Reading a nanobody interface with a DUF3572 protein

A histidine projects from a helix of the DUF3572 domain-containing protein from Hyphomicrobiales, offering a ring that can both pack and form hydrogen bonds. The helices and loops around it make up the site addressed here by a 117-residue nanobody. All structures and binding effects are computed rather than measured, and they could be mistaken.

Target sequence: MNSSEETAIAILGWLANEPELLGRFLALTGTDPSSLRHAAADPGFLAGVVDFLMGHEPTLLAFCAATGTRPEDVVRAHAVLSGPDNPGDF

Starting binder: EVQLVESGGGLVQPGGSLTLSCAASGFTISDYNMAWYRQAPGKKRELVAYIARIGLTDYMKSVKGRFTISRDNAKNSVYLQMNSLRAEDTAVYYCAARRLFVRDWYWGQGTLVTVSS

Predicted structure:
Amino acid sequence: MNSSEETAIAILGWLANEPELLGRFLALTGTDPSSLRHAAADPGFLAGVVDFLMGHEPTLLAFCAATGTRPEDVVRAHAVLSGPDNPGDF
Amino acid sequence: EVQLVESGGGLVQPGGSLTLSCAASGFTISDYNMAWYRQAPGKKRELVAYIARIGLTDYMKSVKGRFTISRDNAKNSVYLQMNSLRAEDTAVYYCAARRLFVRDWYWGQGTLVTVSS
């Protein structure tokens, strides 16, 4: 598992303890709560998890503050997971 | 019909500068993440620069500090300012667009940048 996928999974784990945000994420993605573990193995779903944070800067900053993750690490994960192919030395 | 059209490529000397433009039609870029990719002959296409819908940016290591991606939602356009160009920057540069929560990317046709003495 690469560092970008680890970052996305960390976001998902953080959302699991944020009921209002998790509810918004699930509604936005059309994801049933019961399928969440299976979906977490899907790189496309993980890109969507990062999309959710990147869509709202206060939420992004709250995640970073809560977990000690640097905002630039989230931006890098977003670029890598959202990309179709080879990310280069990003 | 959705279209991304790159322009601004050309021949430039090492150390020179170019500004690439990407004009979108058939959709509004305001809801899209935008990127520049490049492909040199015989190499895989690689992500060069990325600008999120909300304006956050990142760059590949070899271009950081030399290239600047920007977007102008009012003009429905994305730009790549390339400074201090090197021979290894020679490639076809592609504009790409992706909407949140949709996996597919829209691609332009590319614009050639040649850095040569």
């Amino acid at each position: 598992m690469n560092s970008s996928e680890e970052t996305a999974i960390a976001i998902l784990g953080w959302l699991a303890n944020e009921p209002e945000l998790l509810g918004r994420f699930l509604a936005l993605t059309g994801t049933d709560p019961s399928s969440l573990r299976h979906a977490a193995a899907d790189p496309g779903f993980l890109a969507g998890v990062v999309d959710f944070l990147m869509g709202h800067e206060p939420t992004l900053l709250a995640f970073c503050a809560a977990t000690g993750t640097r905002p630039e690490d989230v931006v890098r994960a977003h670029a890598v997971l959202s990309g179709p192919d080879n990310p280069g030395d990003f | 019909e959705v279209q991304l059209v790159e322009s601004g490529g050309g021949l430039v000397q090492p150390g020179g500068s170019l500004t690439l433009s990407c004009a979108a039609s058939g959709f509004t870029i305001s809801d899209y993440n935008m990127a520049w990719y490049r492909q040199a002959p015989g190499k895989k296409r690689e992500l060069v620069a990325y600008i999120a819908r909300i304006g956050l940016t990142d760059y590949m290591k070899s271009v950081k500090g030399r290239f600047t991606i920007s977007r102008d939602n009012a003009k429905n356009s994305v730009y790549l300012q390339m400074n201090s160009l090197r021979a290894e920057d020679t490639a076809v540069y592609y504009c790409a667009a992706r909407r949140l929560f949709v996996r597919d990317w829209y691609w332009g046709q590319g614009t050639l940048v040649t850095v040569s003495s």

Numbering runs sequentially along each chain and follows no antibody scheme. Each variant is made from the best design so far, called the parent, and compared with it.

Following I54R, T57A and Y59L in the binder's CDR2, the complex shows impaired predicted binding. The original side chains only graze target Met54, Val75 and Phe90, respectively. The variant has no reliable pose, and no single replacement can be blamed.

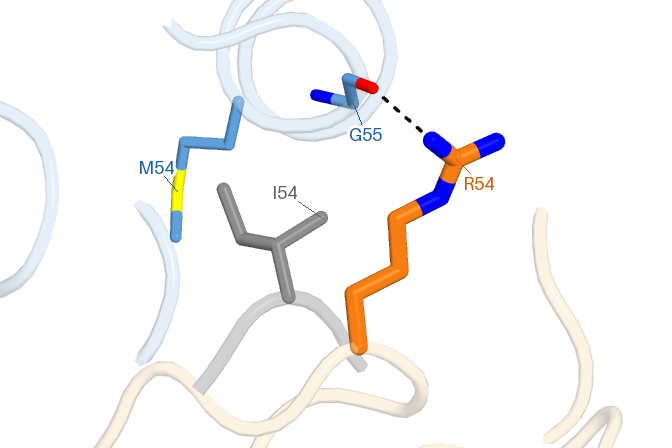
I54R is shown near target Met54 and Gly55, with the old side chain gray, the new one orange and target residues blue. In every panel, a dashed line is a polar contact in that particular model; the description keeps to bonds found in a majority of the models.

In the F101Y variant, the modelled bond with the target is weaker than in the parent. Binder Phe101, in CDR3, nestles against target Leu28, Thr29, Gly48, Asp51 and Phe52. With tyrosine, the binder cannot be placed with confidence, perhaps because the added hydroxyl is costly to bury in this largely nonpolar pocket.

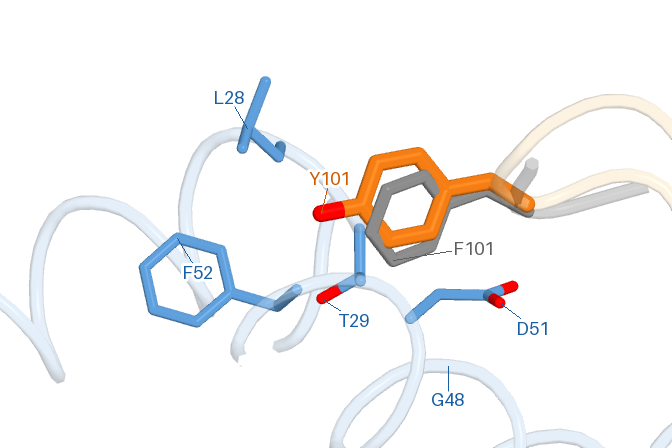
F101Y is shown among target Leu28, Thr29, Gly48, Asp51 and Phe52.

The binder bearing A52T is predicted to engage the target less tightly than the parent does. Its Ala52, in CDR2, just brushes target Met54, and the variant yields no dependable pose. There may be too little room for a branched side chain.

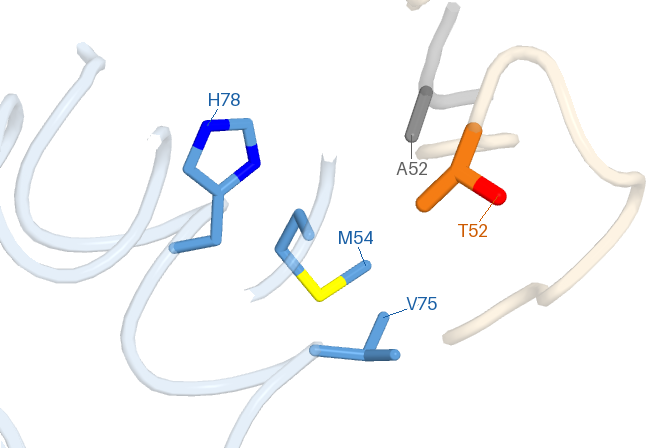
A52T is shown beside target Met54, Val75 and His78.

With I54M in CDR2 and R98A and L100N in CDR3, the binder appears in the model to bind more tightly. Removing its Arg98 costs a salt bridge to target Asp51 and packing against target Ser82, and all three new side chains touch the target only lightly. Elsewhere, binder Arg53 takes up a salt bridge with target Asp51, and binder Arg103 hydrogen-bonds to the backbone of target Leu81. These shifts may compensate, but the credit cannot be divided. All three replacements carry forward.

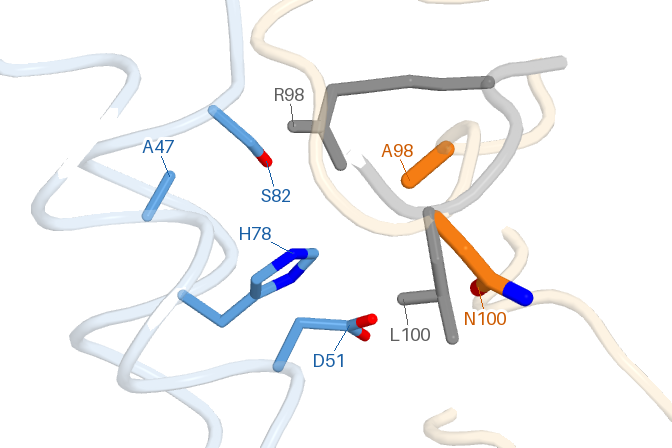
R98A and L100N are shown with target Ala47, Asp51, His78 and Ser82.

Following D58A in CDR2, the complex shows greatly improved predicted binding. Binder Asp58 forms a salt bridge with target Arg76 and rests on target Phe90, whereas alanine packs against target Val75, Arg76 and Phe90. The backbone of binder Tyr59 gains a hydrogen bond to that arginine, and binder Lys64 pairs with target Glu72. A partly buried carboxylate must shed water, and here that cost may exceed what its salt bridge repays. This variant becomes the parent.

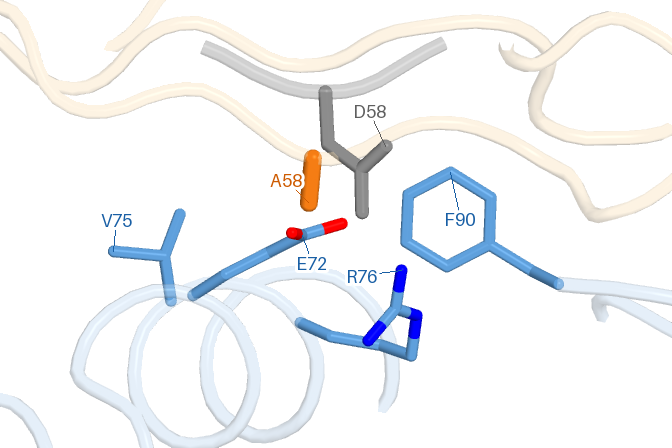
D58A is shown with target Glu72, Val75, Arg76 and Phe90.

In the V102S variant, the computed bond with the target is stronger than in the parent. Neither side chain at this CDR3 position keeps a contact with the target, but binder Met54 gains packing against target Glu57, and binder Phe101 against target Phe52. The effect is probably indirect, perhaps through the shape of the loop. Serine is kept.

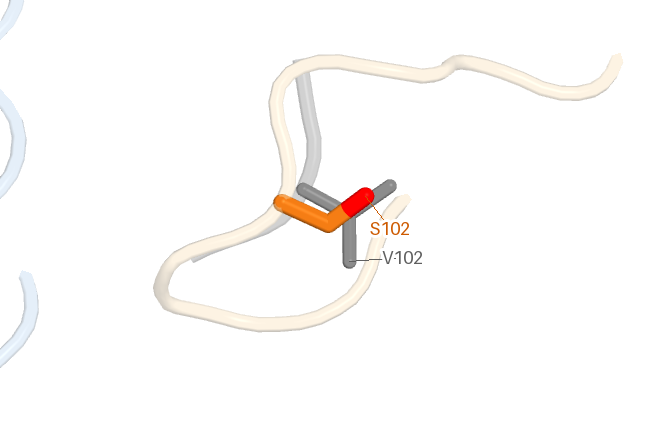
V102S is shown with no target residue close enough to draw.

The binder bearing A98R is expected to engage the target more tightly than the parent does. Alanine makes no lasting contact here, while the restored arginine recovers its salt bridge with target Asp51 and its packing against target Ser82. The earlier triple replacement may therefore have improved despite losing this arginine. It carries forward.

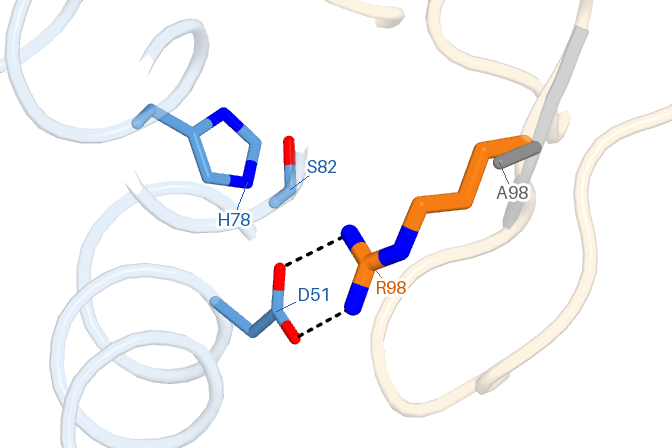
A98R is shown with target Asp51, His78 and Ser82.

With F101V, the binder appears in the model to bind far less tightly. Valine reaches only target Ala47 and Asp51, giving up the ring's contacts with target Leu28, Thr29, Gly48 and Phe52. The salt bridge from binder Arg98 also disappears. Taken with the tyrosine result, this suggests a pocket suited to a large ring without a polar tip.

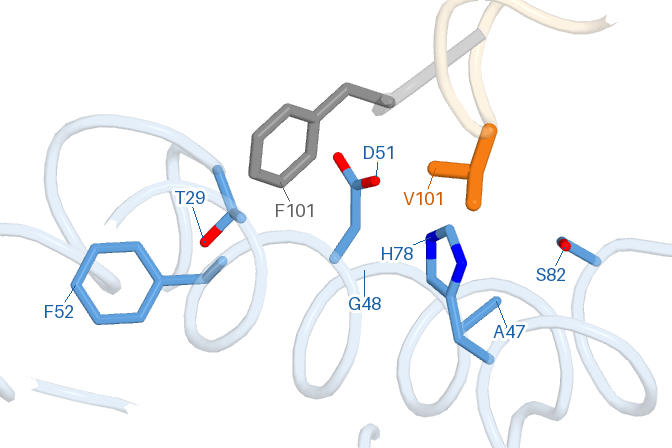
F101V is shown near target Thr29, Ala47, Gly48, Asp51 and Phe52.

Following N33S in CDR1, the complex shows impaired predicted binding. Both side chains merely skim target His78, but the hydrogen bond that binder Asn100 makes to this histidine in the parent is lost. Binder Asn33 may help hold the other asparagine in position.

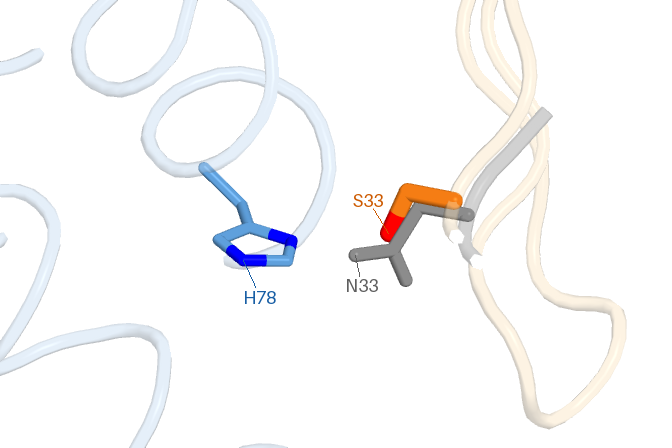
N33S is shown beside target His78.

In the N100R variant, the modelled bond with the target is much weaker than in the parent. The new arginine forms a salt bridge with target Asp51, but the hydrogen bond to target His78 goes, and binder Arg98 loses its own bridge. The two arginines seem to compete for one carboxylate.

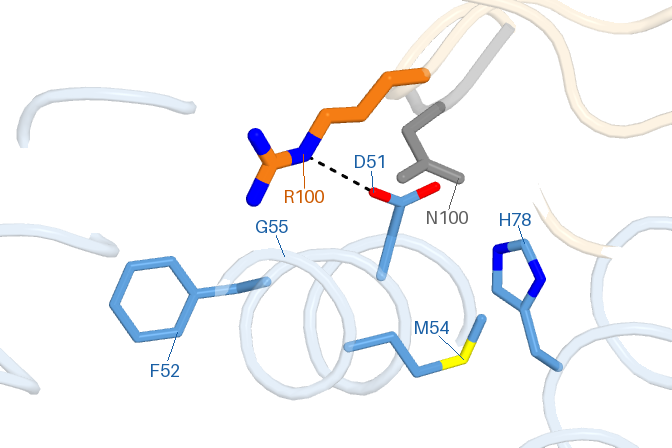
N100R is shown with target Asp51, Phe52, Met54, Gly55 and His78.

The binder bearing M54I is predicted to engage the target about as tightly as the parent does. Methionine lies against target Met54, Glu57 and Leu60, while isoleucine keeps only the first of these. The extra reach apparently adds little, and the parent retains methionine.

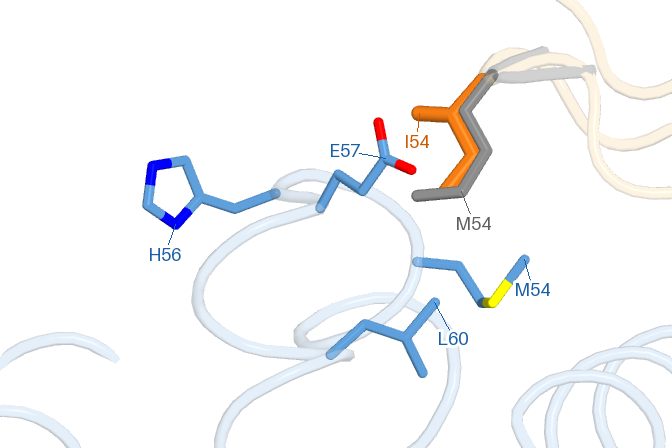
M54I is shown with target Met54, His56, Glu57 and Leu60.

With N100H, the binder appears in the model to bind far less tightly. The new histidine packs against target Asp51 and Met54 and hydrogen-bonds to that aspartate's backbone, but it gives up the bond to target His78. As with arginine, the new contacts of a larger side chain seem a poor substitute for that bond.

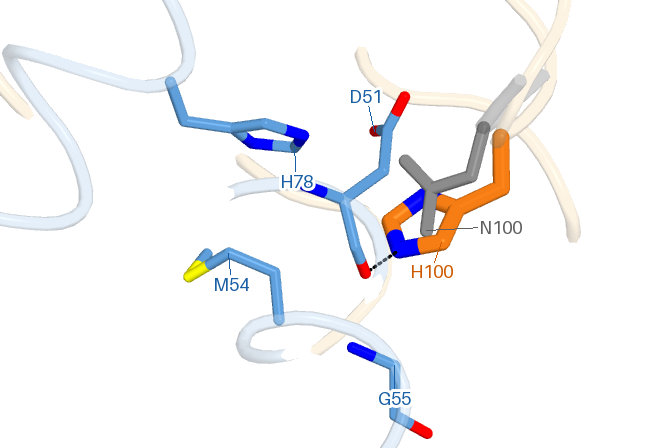
N100H is shown with target Asp51, Met54, Gly55 and His78.

Following N33T, the complex shows severely impaired predicted binding. Contact from this position to target His78 stays marginal, and binder Asn100 again loses its hydrogen bond to the histidine, although binder Tyr50 gains one to target Ser82. This fits a supporting role for binder Asn33. The contacts do not explain why threonine fares worse than serine.

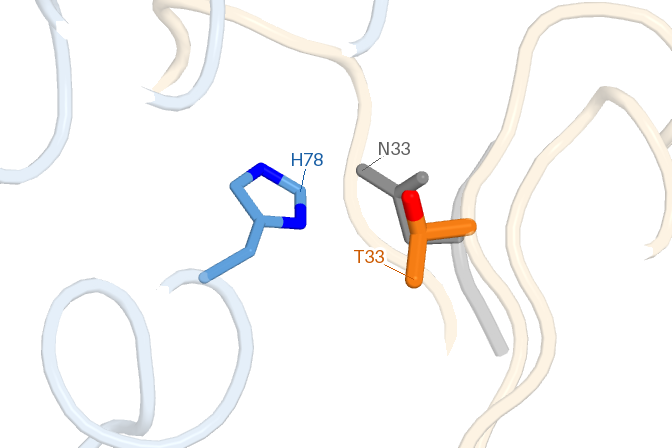
N33T is shown beside target His78.

In the W105L variant, the computed bond with the target is about as strong as in the parent. Binder Trp105, in CDR3, covers target Ser82, Gly83 and Pro84 and hydrogen-bonds to the serine's backbone. Leucine keeps only the proline contact, though a new hydrogen bond from binder Arg98 to target Ser82 may offset the loss. Tryptophan stays.

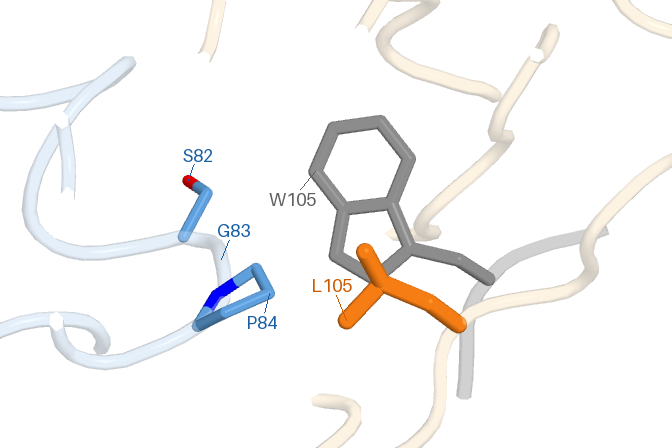
W105L is shown with target Ser82, Gly83 and Pro84.

The binder bearing A52I is expected to engage the target less tightly than the parent does. Isoleucine presses against target Met54 and Val75, where alanine makes hardly any contact. Since polar threonine and nonpolar isoleucine both fare worse, bulk or branching is a likelier cause than polarity.

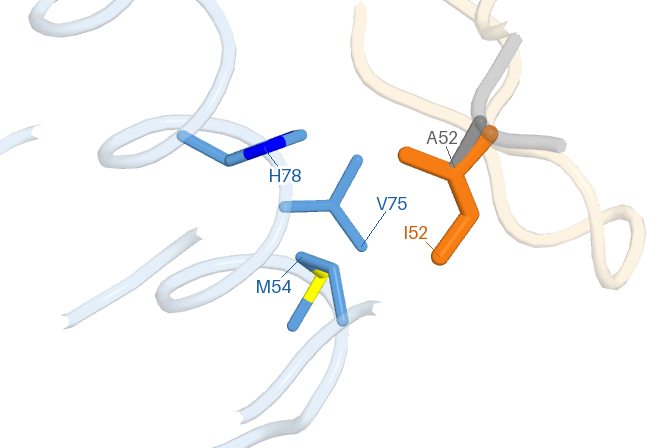
A52I is shown with target Met54, Val75 and His78.

With Y59R in CDR2, the binder appears in the model to bind about as tightly as the parent. Both residues hydrogen-bond to target Arg76 through their backbone, which probably explains why the side chain matters little. The replacement is not adopted.

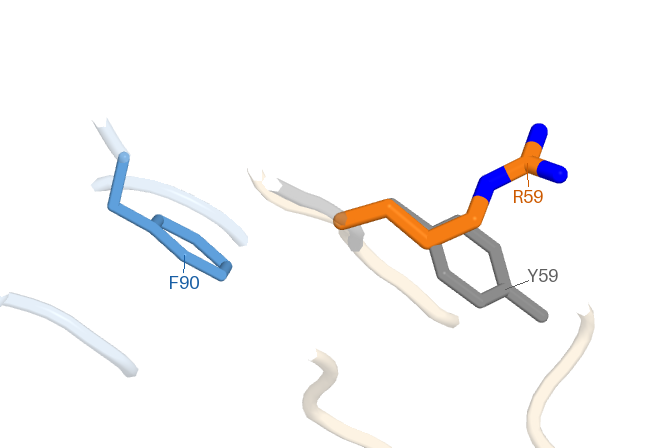
Y59R is shown near target Phe90.

Following R99P in CDR3, the complex shows impaired predicted binding. Neither residue holds a contact with the target, yet neighbouring binder Asn100 loses its hydrogen bond to target His78, while binder Arg103 gains a salt bridge with target Asp42. Proline restricts the backbone and may reshape the loop.

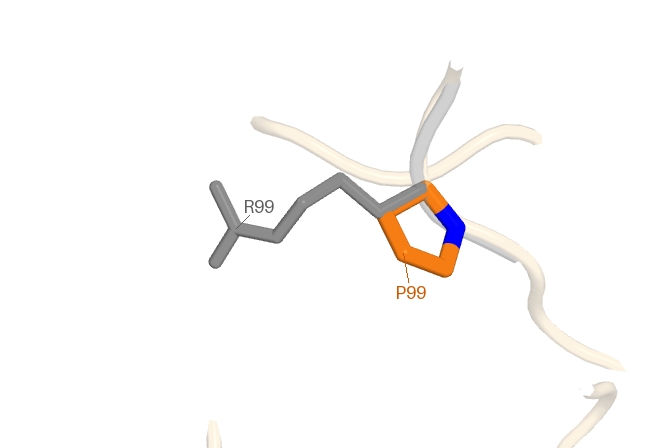
R99P is shown with no target residue close enough to draw.

In the variant combining Y50W, A52L and Y59I, the modelled bond with the target is much weaker than in the parent. Binder Tyr50, in CDR2, lies against target Val75, His78 and Ala79 and hydrogen-bonds to the histidine. Enlarging both it and binder Ala52 could crowd that helix, but with three replacements and no trustworthy pose, the cause remains open.

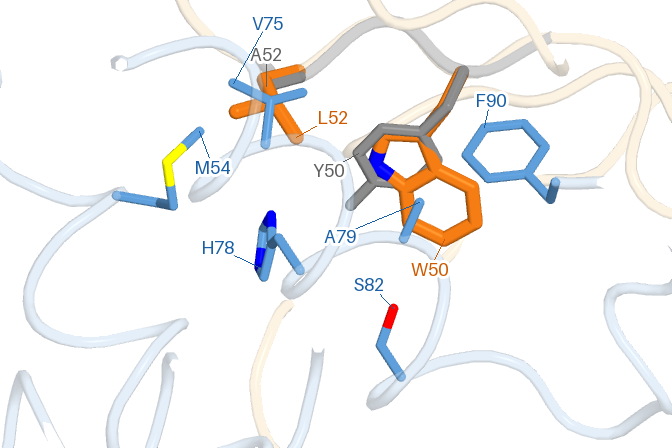
Y50W and A52L are laid onto the parent's pose beside target Met54, Val75, His78, Ala79, Ser82 and Phe90.

The best design overall carries I54M, D58A, L100N and V102S, with its original Arg98 restored. It is predicted to bind far better than the starting binder, and its interface is modelled with confidence.

Final binder: EVQLVESGGGLVQPGGSLTLSCAASGFTISDYNMAWYRQAPGKKRELVAYIARMGLTAYMKSVKGRFTISRDNAKNSVYLQMNSLRAEDTAVYYCAARRNFSRDWYWGQGTLVTVSS

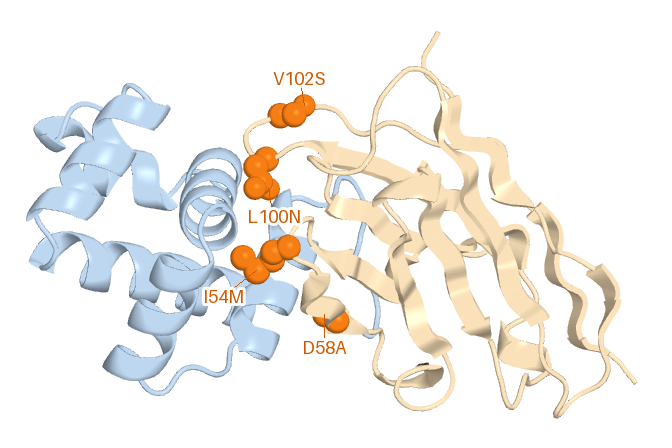
The whole final complex is shown with the target pale blue, the binder pale orange and side chains that differ from the start as orange spheres.

The predictions favor a binder whose CDR3 sets Phe101 into the pocket by target Leu28 and Phe52, pairs Arg98 with target Asp51, and offers Asn100 to target His78. That last hydrogen bond seems to benefit from asparagine at binder position 33, and serine is preferred to valine at 102. In CDR2, the predictions favor alanine at 52 and at 58, the latter against target Arg76 and Phe90. Binder Tyr50 also meets the histidine, and framework Tyr37 and Trp107 rest on target Pro84, though none is tested alone.

Binder positions 54, 59 and 105 tolerate the single replacements tried. The changes to avoid, by these predictions, are a smaller or hydroxyl-bearing side chain at 101, arginine or histidine at 100, proline at 99, serine or threonine at 33, added bulk at 52, and aspartate at 58, even though it offers a salt bridge.